Researcher: The target is a DUF2769 domain-containing protein from Methanoregula: MMKPDTTKVEDSDANVQTCMKYCGSCPSYRQNALSRYEPGWLFCSRGTSAAPRMKEAGCFCPACELFARHSLVIGHFCERH

The starting binder is an antibody Fv: VH: QVQLVQSGAEVKKPGSSVKVSCKASGGSLSDYPVSWVRQAPGQGLEWMGWILAIEGITNYAQKFQGRVIITADESSNTAYMELNSLKSEDTAVYYCAKLNTGYSRRNPNTNTLSLDIWGQGTMVTVSS VL: DIVLTQTPLSLPVSLGDQASISCRSSQSVVEFYGYPYLHWYLQKPGQSPKLLIYKVSNRYSGVPDRFSGSGSGTDFTLKISRVEAEDLGVYFCSQVAARFIVTFGAGTKLELK

Where do they meet?

Modeller: The structures and outcomes here are all computed, with nothing measured at the bench. Numbering runs sequentially along each chain. Binder residues carry HC (heavy chain) or LC (light chain), and unmarked residues are the target's.

CDR-H1 reaches Arg30, which forms a salt bridge with HC Asp31, while CDR-H2 covers Lys21, Tyr22 and Ser25. CDR-H3 runs past Glu56, Cys59 and Phe60 and also meets His76. CDR-L1 lies against Phe67, Ile74 and His76, and CDR-L3 against Pro62, Ala63 and their neighbours.

Researcher: What happens with HC Ile54→Val and LC Tyr33→Val?

Modeller: The pair is predicted to be tolerated, and the starting design remains the running best. HC Val54 touches Ser25 and Arg30 just as isoleucine does. LC Val33 gives up the tyrosine's packing against Ile74 and His76 and its hydrogen bond to His76, suggesting that these are dispensable at this stage.

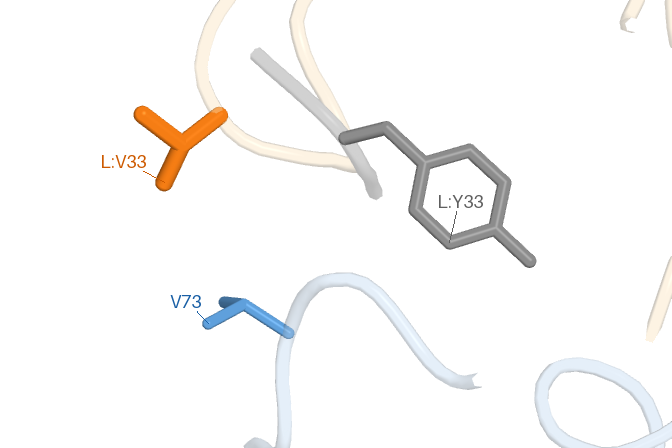
LC Tyr33→Val near Val73, with the old binder overlaid on the new pose, the old side chain gray, the new orange and target residues blue. Dashes in these pictures mark polar contacts in a single prediction; the text goes by what most predictions agree on, which may be fewer bonds.

Researcher: And HC Gly102→Tyr, in CDR-H3?

Modeller: This variant is a better predicted binder and becomes the running best. Glycine only grazes Gly58, whereas tyrosine rests against Glu56 and Ala57 and hydrogen-bonds to Glu56. Backbone hydrogen bonds rearrange too: HC Tyr103 pairs with Ala57 and LC Tyr33 with Val73, while HC Arg105 releases Glu56 and LC Phe32 releases Ile74. The benefit could come from added contact or a less flexible loop.

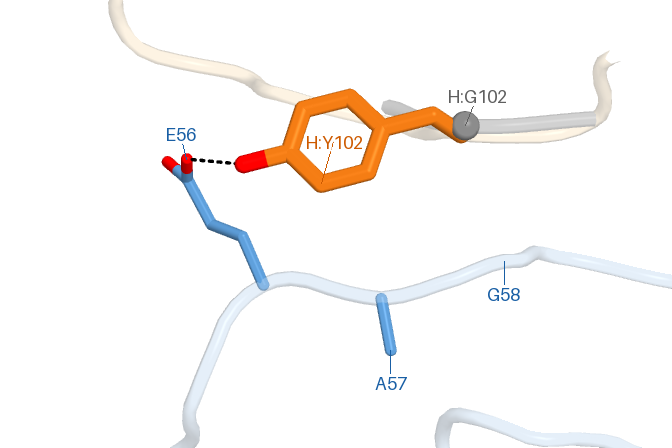
HC Gly102→Tyr beside Glu56, Ala57 and Gly58.

Researcher: What about HC Ile57→Val with HC Arg105→Val?

Modeller: Together they are predicted to be advantageous, and both are carried forward. HC Val57 preserves the contact with Lys21 and Tyr22. HC Val105 trades the arginine's salt bridge to Glu79 for packing against His76, Glu79 and His81, and LC Tyr33 gains hydrogen bonds to the backbone of Gly75 and His76. A compact side chain may suit the target's tail, but neither replacement can be credited alone.

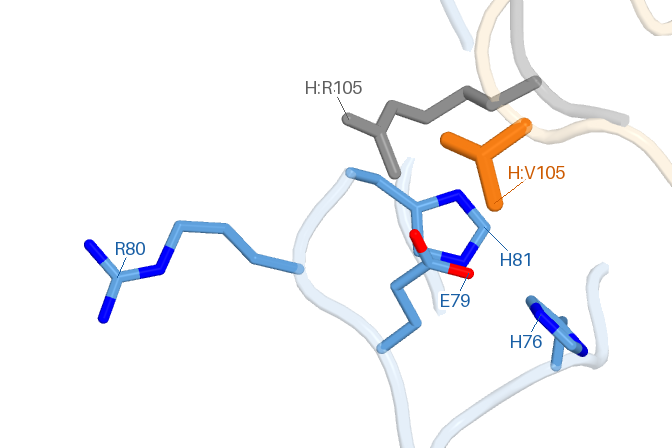
HC Arg105→Val among His76, Glu79, Arg80 and His81.

Researcher: How do LC Arg99→Tyr and LC Phe100→Met fare in CDR-L3?

Modeller: Predicted binding is about the same, so neither is kept. The arginine hydrogen-bonds to Tyr22 and the backbone of Pro62 and Ala63, and lies along Glu65 and Ala68. Tyrosine retains only the Ala68 contact. LC Met100 loses the phenylalanine's contact with Phe60 but stays against Pro62 and Ala63 and takes over the backbone bond to Pro62, which may compensate.

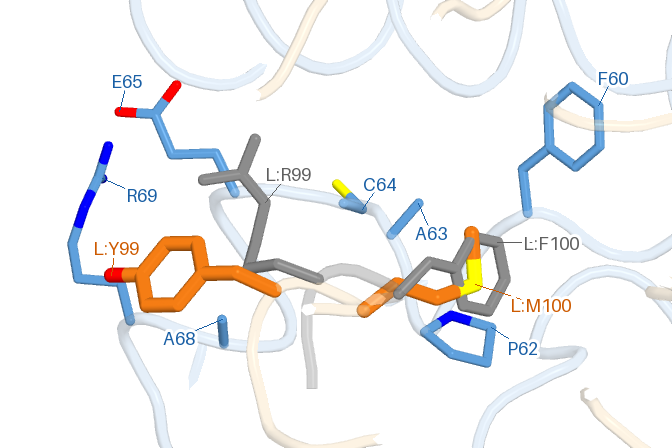
LC Arg99→Tyr and LC Phe100→Met with Phe60, Pro62, Ala63, Glu65 and Ala68.

Researcher: What do HC Tyr103→Arg and LC Ala98→Leu do?

Modeller: They make a poorer predicted binder and are dropped. HC Arg103 holds on to Ala57 and His76 but lacks the ring's contact with Cys59. LC Leu98 reaches Phe67 and Ala68, where alanine merely brushes Pro62, yet LC Phe32 loses Phe67. Glu56 also loses its hydrogen bond with HC Tyr102 and a salt bridge with HC Arg106. Either replacement may be unsettling its neighbours.

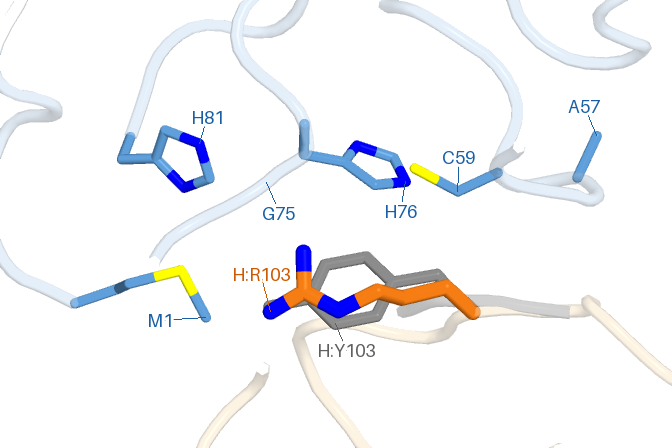
HC Tyr103→Arg near Ala57, Cys59 and His76.

Researcher: And HC Ser30→Ile, HC Leu52→Phe and HC Tyr103→Phe together?

Modeller: The combination is predicted to be damaging, so the running best stands. HC Ile30 adds packing against Arg30, HC Phe52 adds Ala63, and HC Phe103 keeps the tyrosine's contacts. However, HC Glu55 loses Lys21 and its backbone hydrogen bond to Ser25. The bulkier HC Phe52 might shift CDR-H2, though its effect is not isolated.

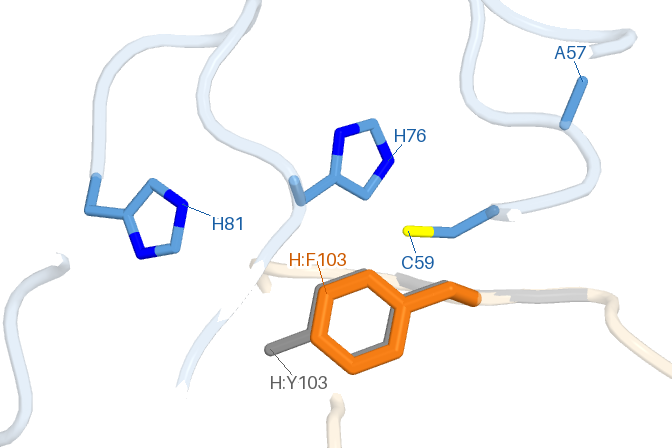
HC Tyr103→Phe with Ala57, Cys59, His76 and His81.

Researcher: What comes of HC Thr110→Ser, HC Asn111→Leu and LC Ala97→Gly?

Modeller: A better predicted binder, which becomes the running best. None of these positions holds a steady contact with the target, before or after. Elsewhere, LC Phe32 gains Val73, while HC Tyr102 loses Ala57 and HC Val105 loses His76. The contacts do not explain the improvement, though an indirect effect on loop shape is possible.

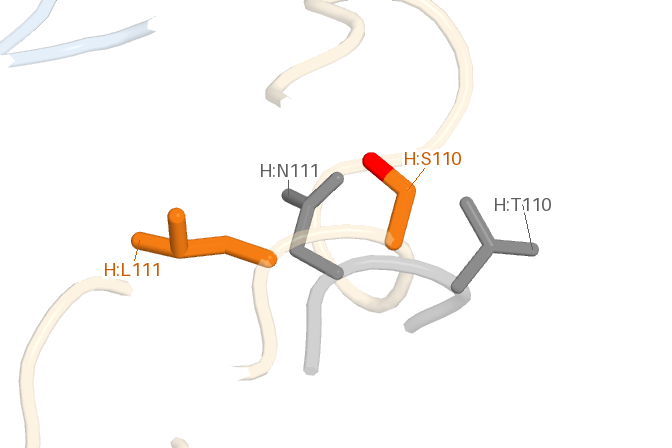
HC Thr110→Ser and HC Asn111→Leu, with no target residue near enough to draw.

Researcher: How about HC Ser30→Lys with HC Tyr102→Leu?

Modeller: These are predicted to be tolerated, but are not adopted. HC Lys30 keeps the backbone hydrogen bond to Arg30 and adds packing, perhaps offset by bringing positive charges together. HC Leu102 touches Ala57 instead of Glu56, so the tyrosine's hydrogen bond appears unnecessary.

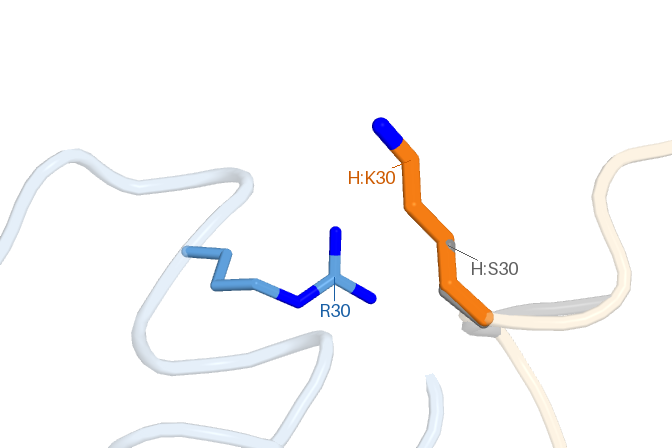
HC Ser30→Lys beside the target's Arg30.

Researcher: What of HC Ile54→Leu, HC Val57→Thr and LC Arg99→Gly?

Modeller: That variant is a poorer predicted binder and is set aside. Both CDR-H2 positions keep their partners, and HC Thr57 adds a hydrogen bond to the Lys21 backbone, although HC Glu55 loses Lys21. LC Gly99 retains only the backbone bond to Pro62. Losing the arginine's reach to Tyr22, Ala63, Glu65 and Ala68 is a plausible cause.

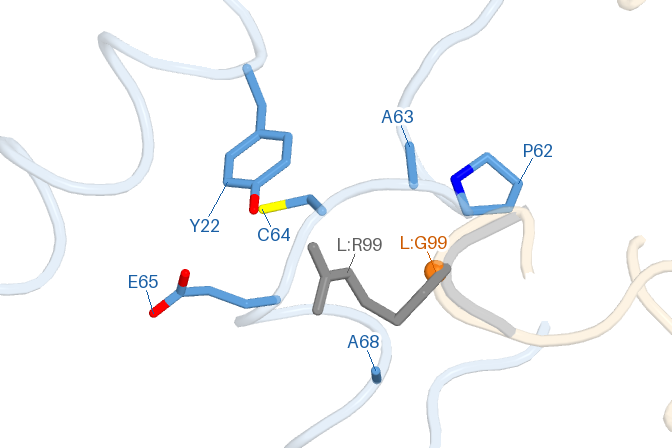
LC Arg99→Gly with Tyr22, Pro62, Ala63, Glu65 and Ala68.

Researcher: And HC Tyr103→Leu with LC Arg99→Ile?

Modeller: This pair is predicted to be severely damaging and is discarded. HC Leu103 preserves the contacts with Ala57, Cys59 and His76. LC Ile99 keeps the Pro62 backbone bond and touches Ala63, but its branched, nonpolar side chain cannot supply arginine's hydrogen bonds and misses Glu65 and Ala68. That may contribute, without fully explaining so large a drop.

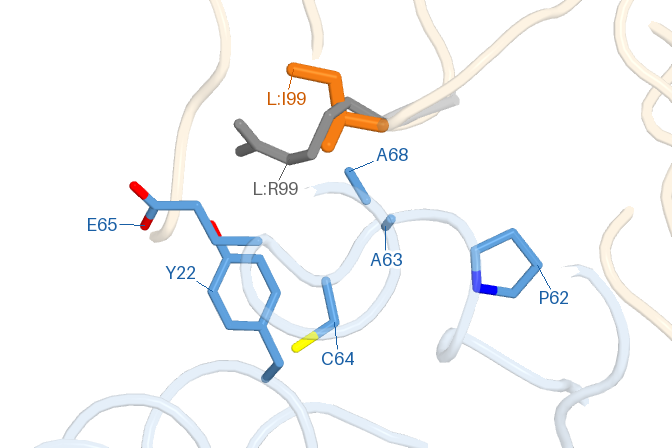
LC Arg99→Ile near Tyr22, Pro62, Ala63 and Glu65.

Researcher: What does HC Thr101→Arg do alone?

Modeller: It gives a far poorer predicted binder and is not kept. Threonine sits against Phe60 while its backbone hydrogen-bonds to that of Cys59. With arginine, the complex has no reliable modelled arrangement, so new contacts cannot be described. A long, charged side chain probably fits badly where the backbones approach so closely.

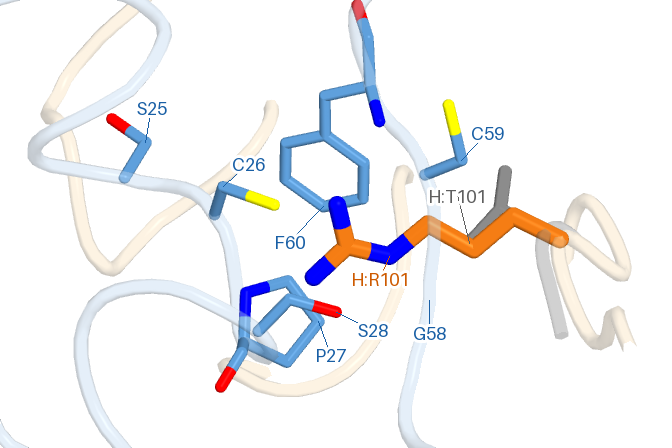
HC Thr101→Arg overlaid on the earlier design's pose, near Ser25, Pro27, Cys59 and Phe60.

Researcher: And LC Arg99→Ser alone?

Modeller: Serine is predicted to be damaging, so arginine stays. The backbone bond to Pro62 survives, but the hydrogen bonds to Tyr22 and Ala63 disappear, as does the packing along Glu65 and Ala68. A small polar group seems too short to stand in for arginine here.

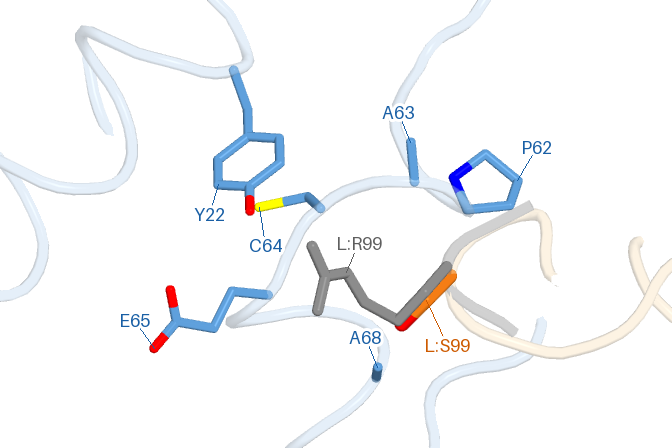
LC Arg99→Ser with Tyr22, Pro62, Ala63, Glu65 and Ala68.

Researcher: How does HC Thr101→Met fare?

Modeller: It is predicted to be strongly damaging, and threonine remains. Methionine touches Cys59 and Phe60, but the backbone hydrogen bond to Cys59 is gone. HC Tyr103 also loses Cys59, and HC Val105 loses His81. Since methionine is uncharged, excess length looks like the problem it shares with arginine.

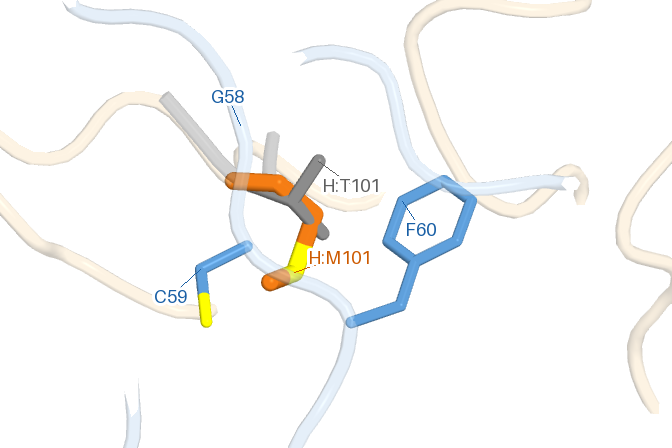
HC Thr101→Met beside Gly58, Cys59 and Phe60.

Researcher: What about HC Ser104→Asn?

Modeller: The replacement is predicted to be tolerated, leaving the running best unchanged. Both residues lie against Glu56 and hydrogen-bond to it, so either small polar side chain appears to serve.

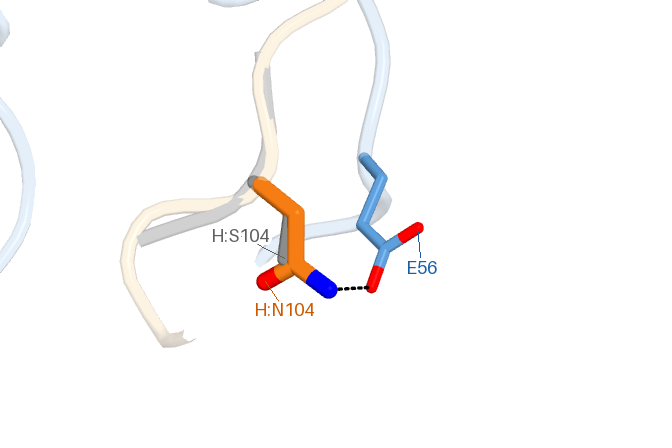
HC Ser104→Asn next to Glu56.

Researcher: And HC Trp50→Val, HC Thr101→Ile and LC Arg99→Met?

Modeller: The result is a much poorer predicted binder, and none is carried forward. No trustworthy pose emerges. The original residues contact Ala63, Cys59, Phe60 and Tyr22, among others, so several neighbouring supports may be disturbed at once. Their separate shares cannot be told.

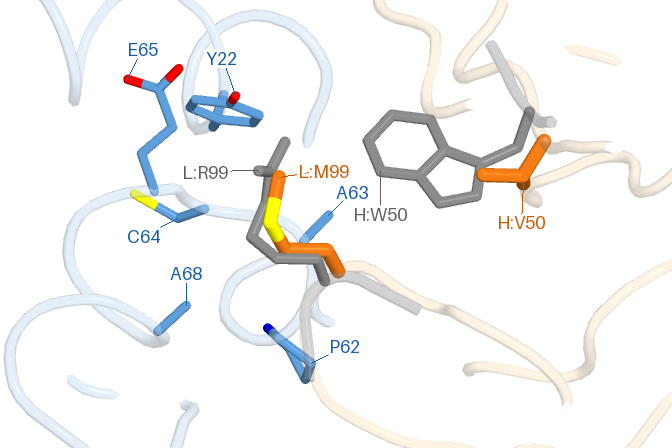
LC Arg99→Met and HC Trp50→Val with Tyr22, Pro62, Ala63 and Glu65.

Researcher: What follows from HC Tyr102→Gly with LC Val30→Pro?

Modeller: They are predicted to be highly damaging, and both are dropped. Glycine gives up Glu56 and only skims Gly58. LC Pro30 loses the valine's faint contact with Val73, and LC Phe32 comes off Pro62. Glycine undoes an earlier gain, while proline's constrained backbone may additionally distort CDR-L1.

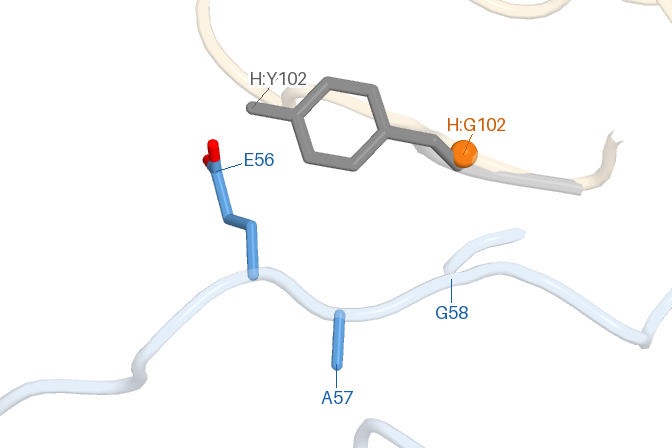
HC Tyr102→Gly near Glu56, Ala57 and Gly58.

Researcher: And HC Tyr102→Val?

Modeller: Valine is predicted to be tolerated, though tyrosine is retained. It loses the Glu56 contacts and scarcely reaches Ala57 and Gly58. Since leucine is also accepted, the advantage over glycine may lie in restraining the backbone more than in any particular contact.

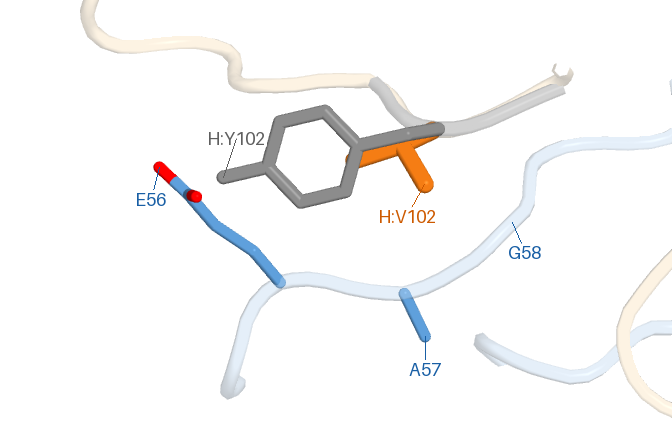
HC Tyr102→Val beside Glu56, Ala57 and Gly58.

Researcher: What about HC Leu52→Val with LC Arg99→Lys?

Modeller: This variant is a poorer predicted binder and is not adopted. HC Val52 keeps Ser25 and Phe60 but falls short of Tyr22, and HC Glu55 loses Lys21 and its backbone bond to Ser25. LC Lys99 gains a salt bridge with Glu65 but lacks the hydrogen bonds to Tyr22 and Ala63. Both replacements withdraw from Tyr22, which may outweigh the new charge pairing.

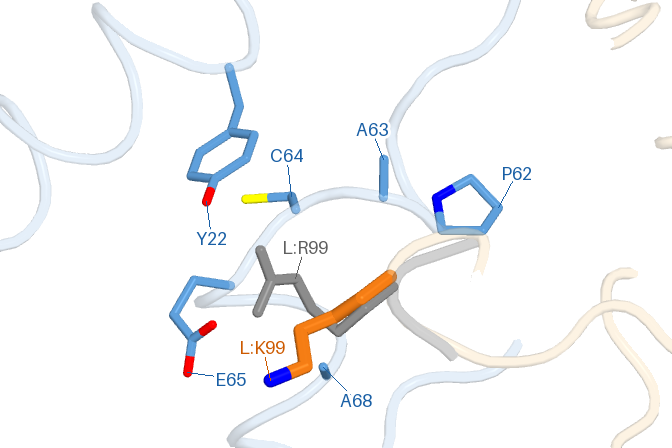
LC Arg99→Lys with Tyr22, Pro62, Ala63, Glu65 and Ala68.

Researcher: Which design is best overall?

Modeller: The one carrying HC Ile57→Val, HC Gly102→Tyr, HC Arg105→Val, HC Thr110→Ser, HC Asn111→Leu and LC Ala97→Gly. It is a far better predicted binder than the start, with a confidently modelled interface: VH: QVQLVQSGAEVKKPGSSVKVSCKASGGSLSDYPVSWVRQAPGQGLEWMGWILAIEGVTNYAQKFQGRVIITADESSNTAYMELNSLKSEDTAVYYCAKLNTYYSVRNPNSLTLSLDIWGQGTMVTVSS VL: DIVLTQTPLSLPVSLGDQASISCRSSQSVVEFYGYPYLHWYLQKPGQSPKLLIYKVSNRYSGVPDRFSGSGSGTDFTLKISRVEAEDLGVYFCSQVGARFIVTFGAGTKLELK

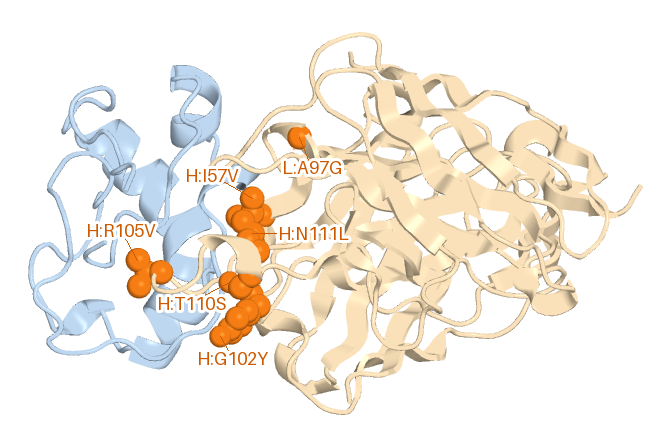
The whole final complex, with the target pale blue, the binder pale orange and side chains that differ from the start as orange spheres.

Researcher: So what does this target want from a binder?

Modeller: The predictions favor a CDR-H3 whose backbone pairs with Ala57 and Cys59. That goes with compact threonine at HC 101, tyrosine, leucine or valine at HC 102, and a small hydrogen-bonding residue at HC 104 facing Glu56. They also favor arginine at LC 99, spanning Tyr22 and the stretch from Pro62 to Ala68. Only tyrosine, accompanied by LC Met100, matches it among the variants.

Around these, the best model has hydrophobic cover from HC Trp50, HC Leu52, HC Tyr103, LC Phe32 and LC Phe100, with HC Asp31 pairing with Arg30. Valines at HC 57 and HC 105 are favored as a pair, and HC Ser110, HC Leu111 and LC Gly97 as a group.

The predictions argue against long side chains at HC 101, glycine at HC 102 and small residues at LC 99. Replacing HC Leu52 or HC Tyr103, or putting an aliphatic residue at LC 99, also looks risky, though that evidence comes only from combined replacements.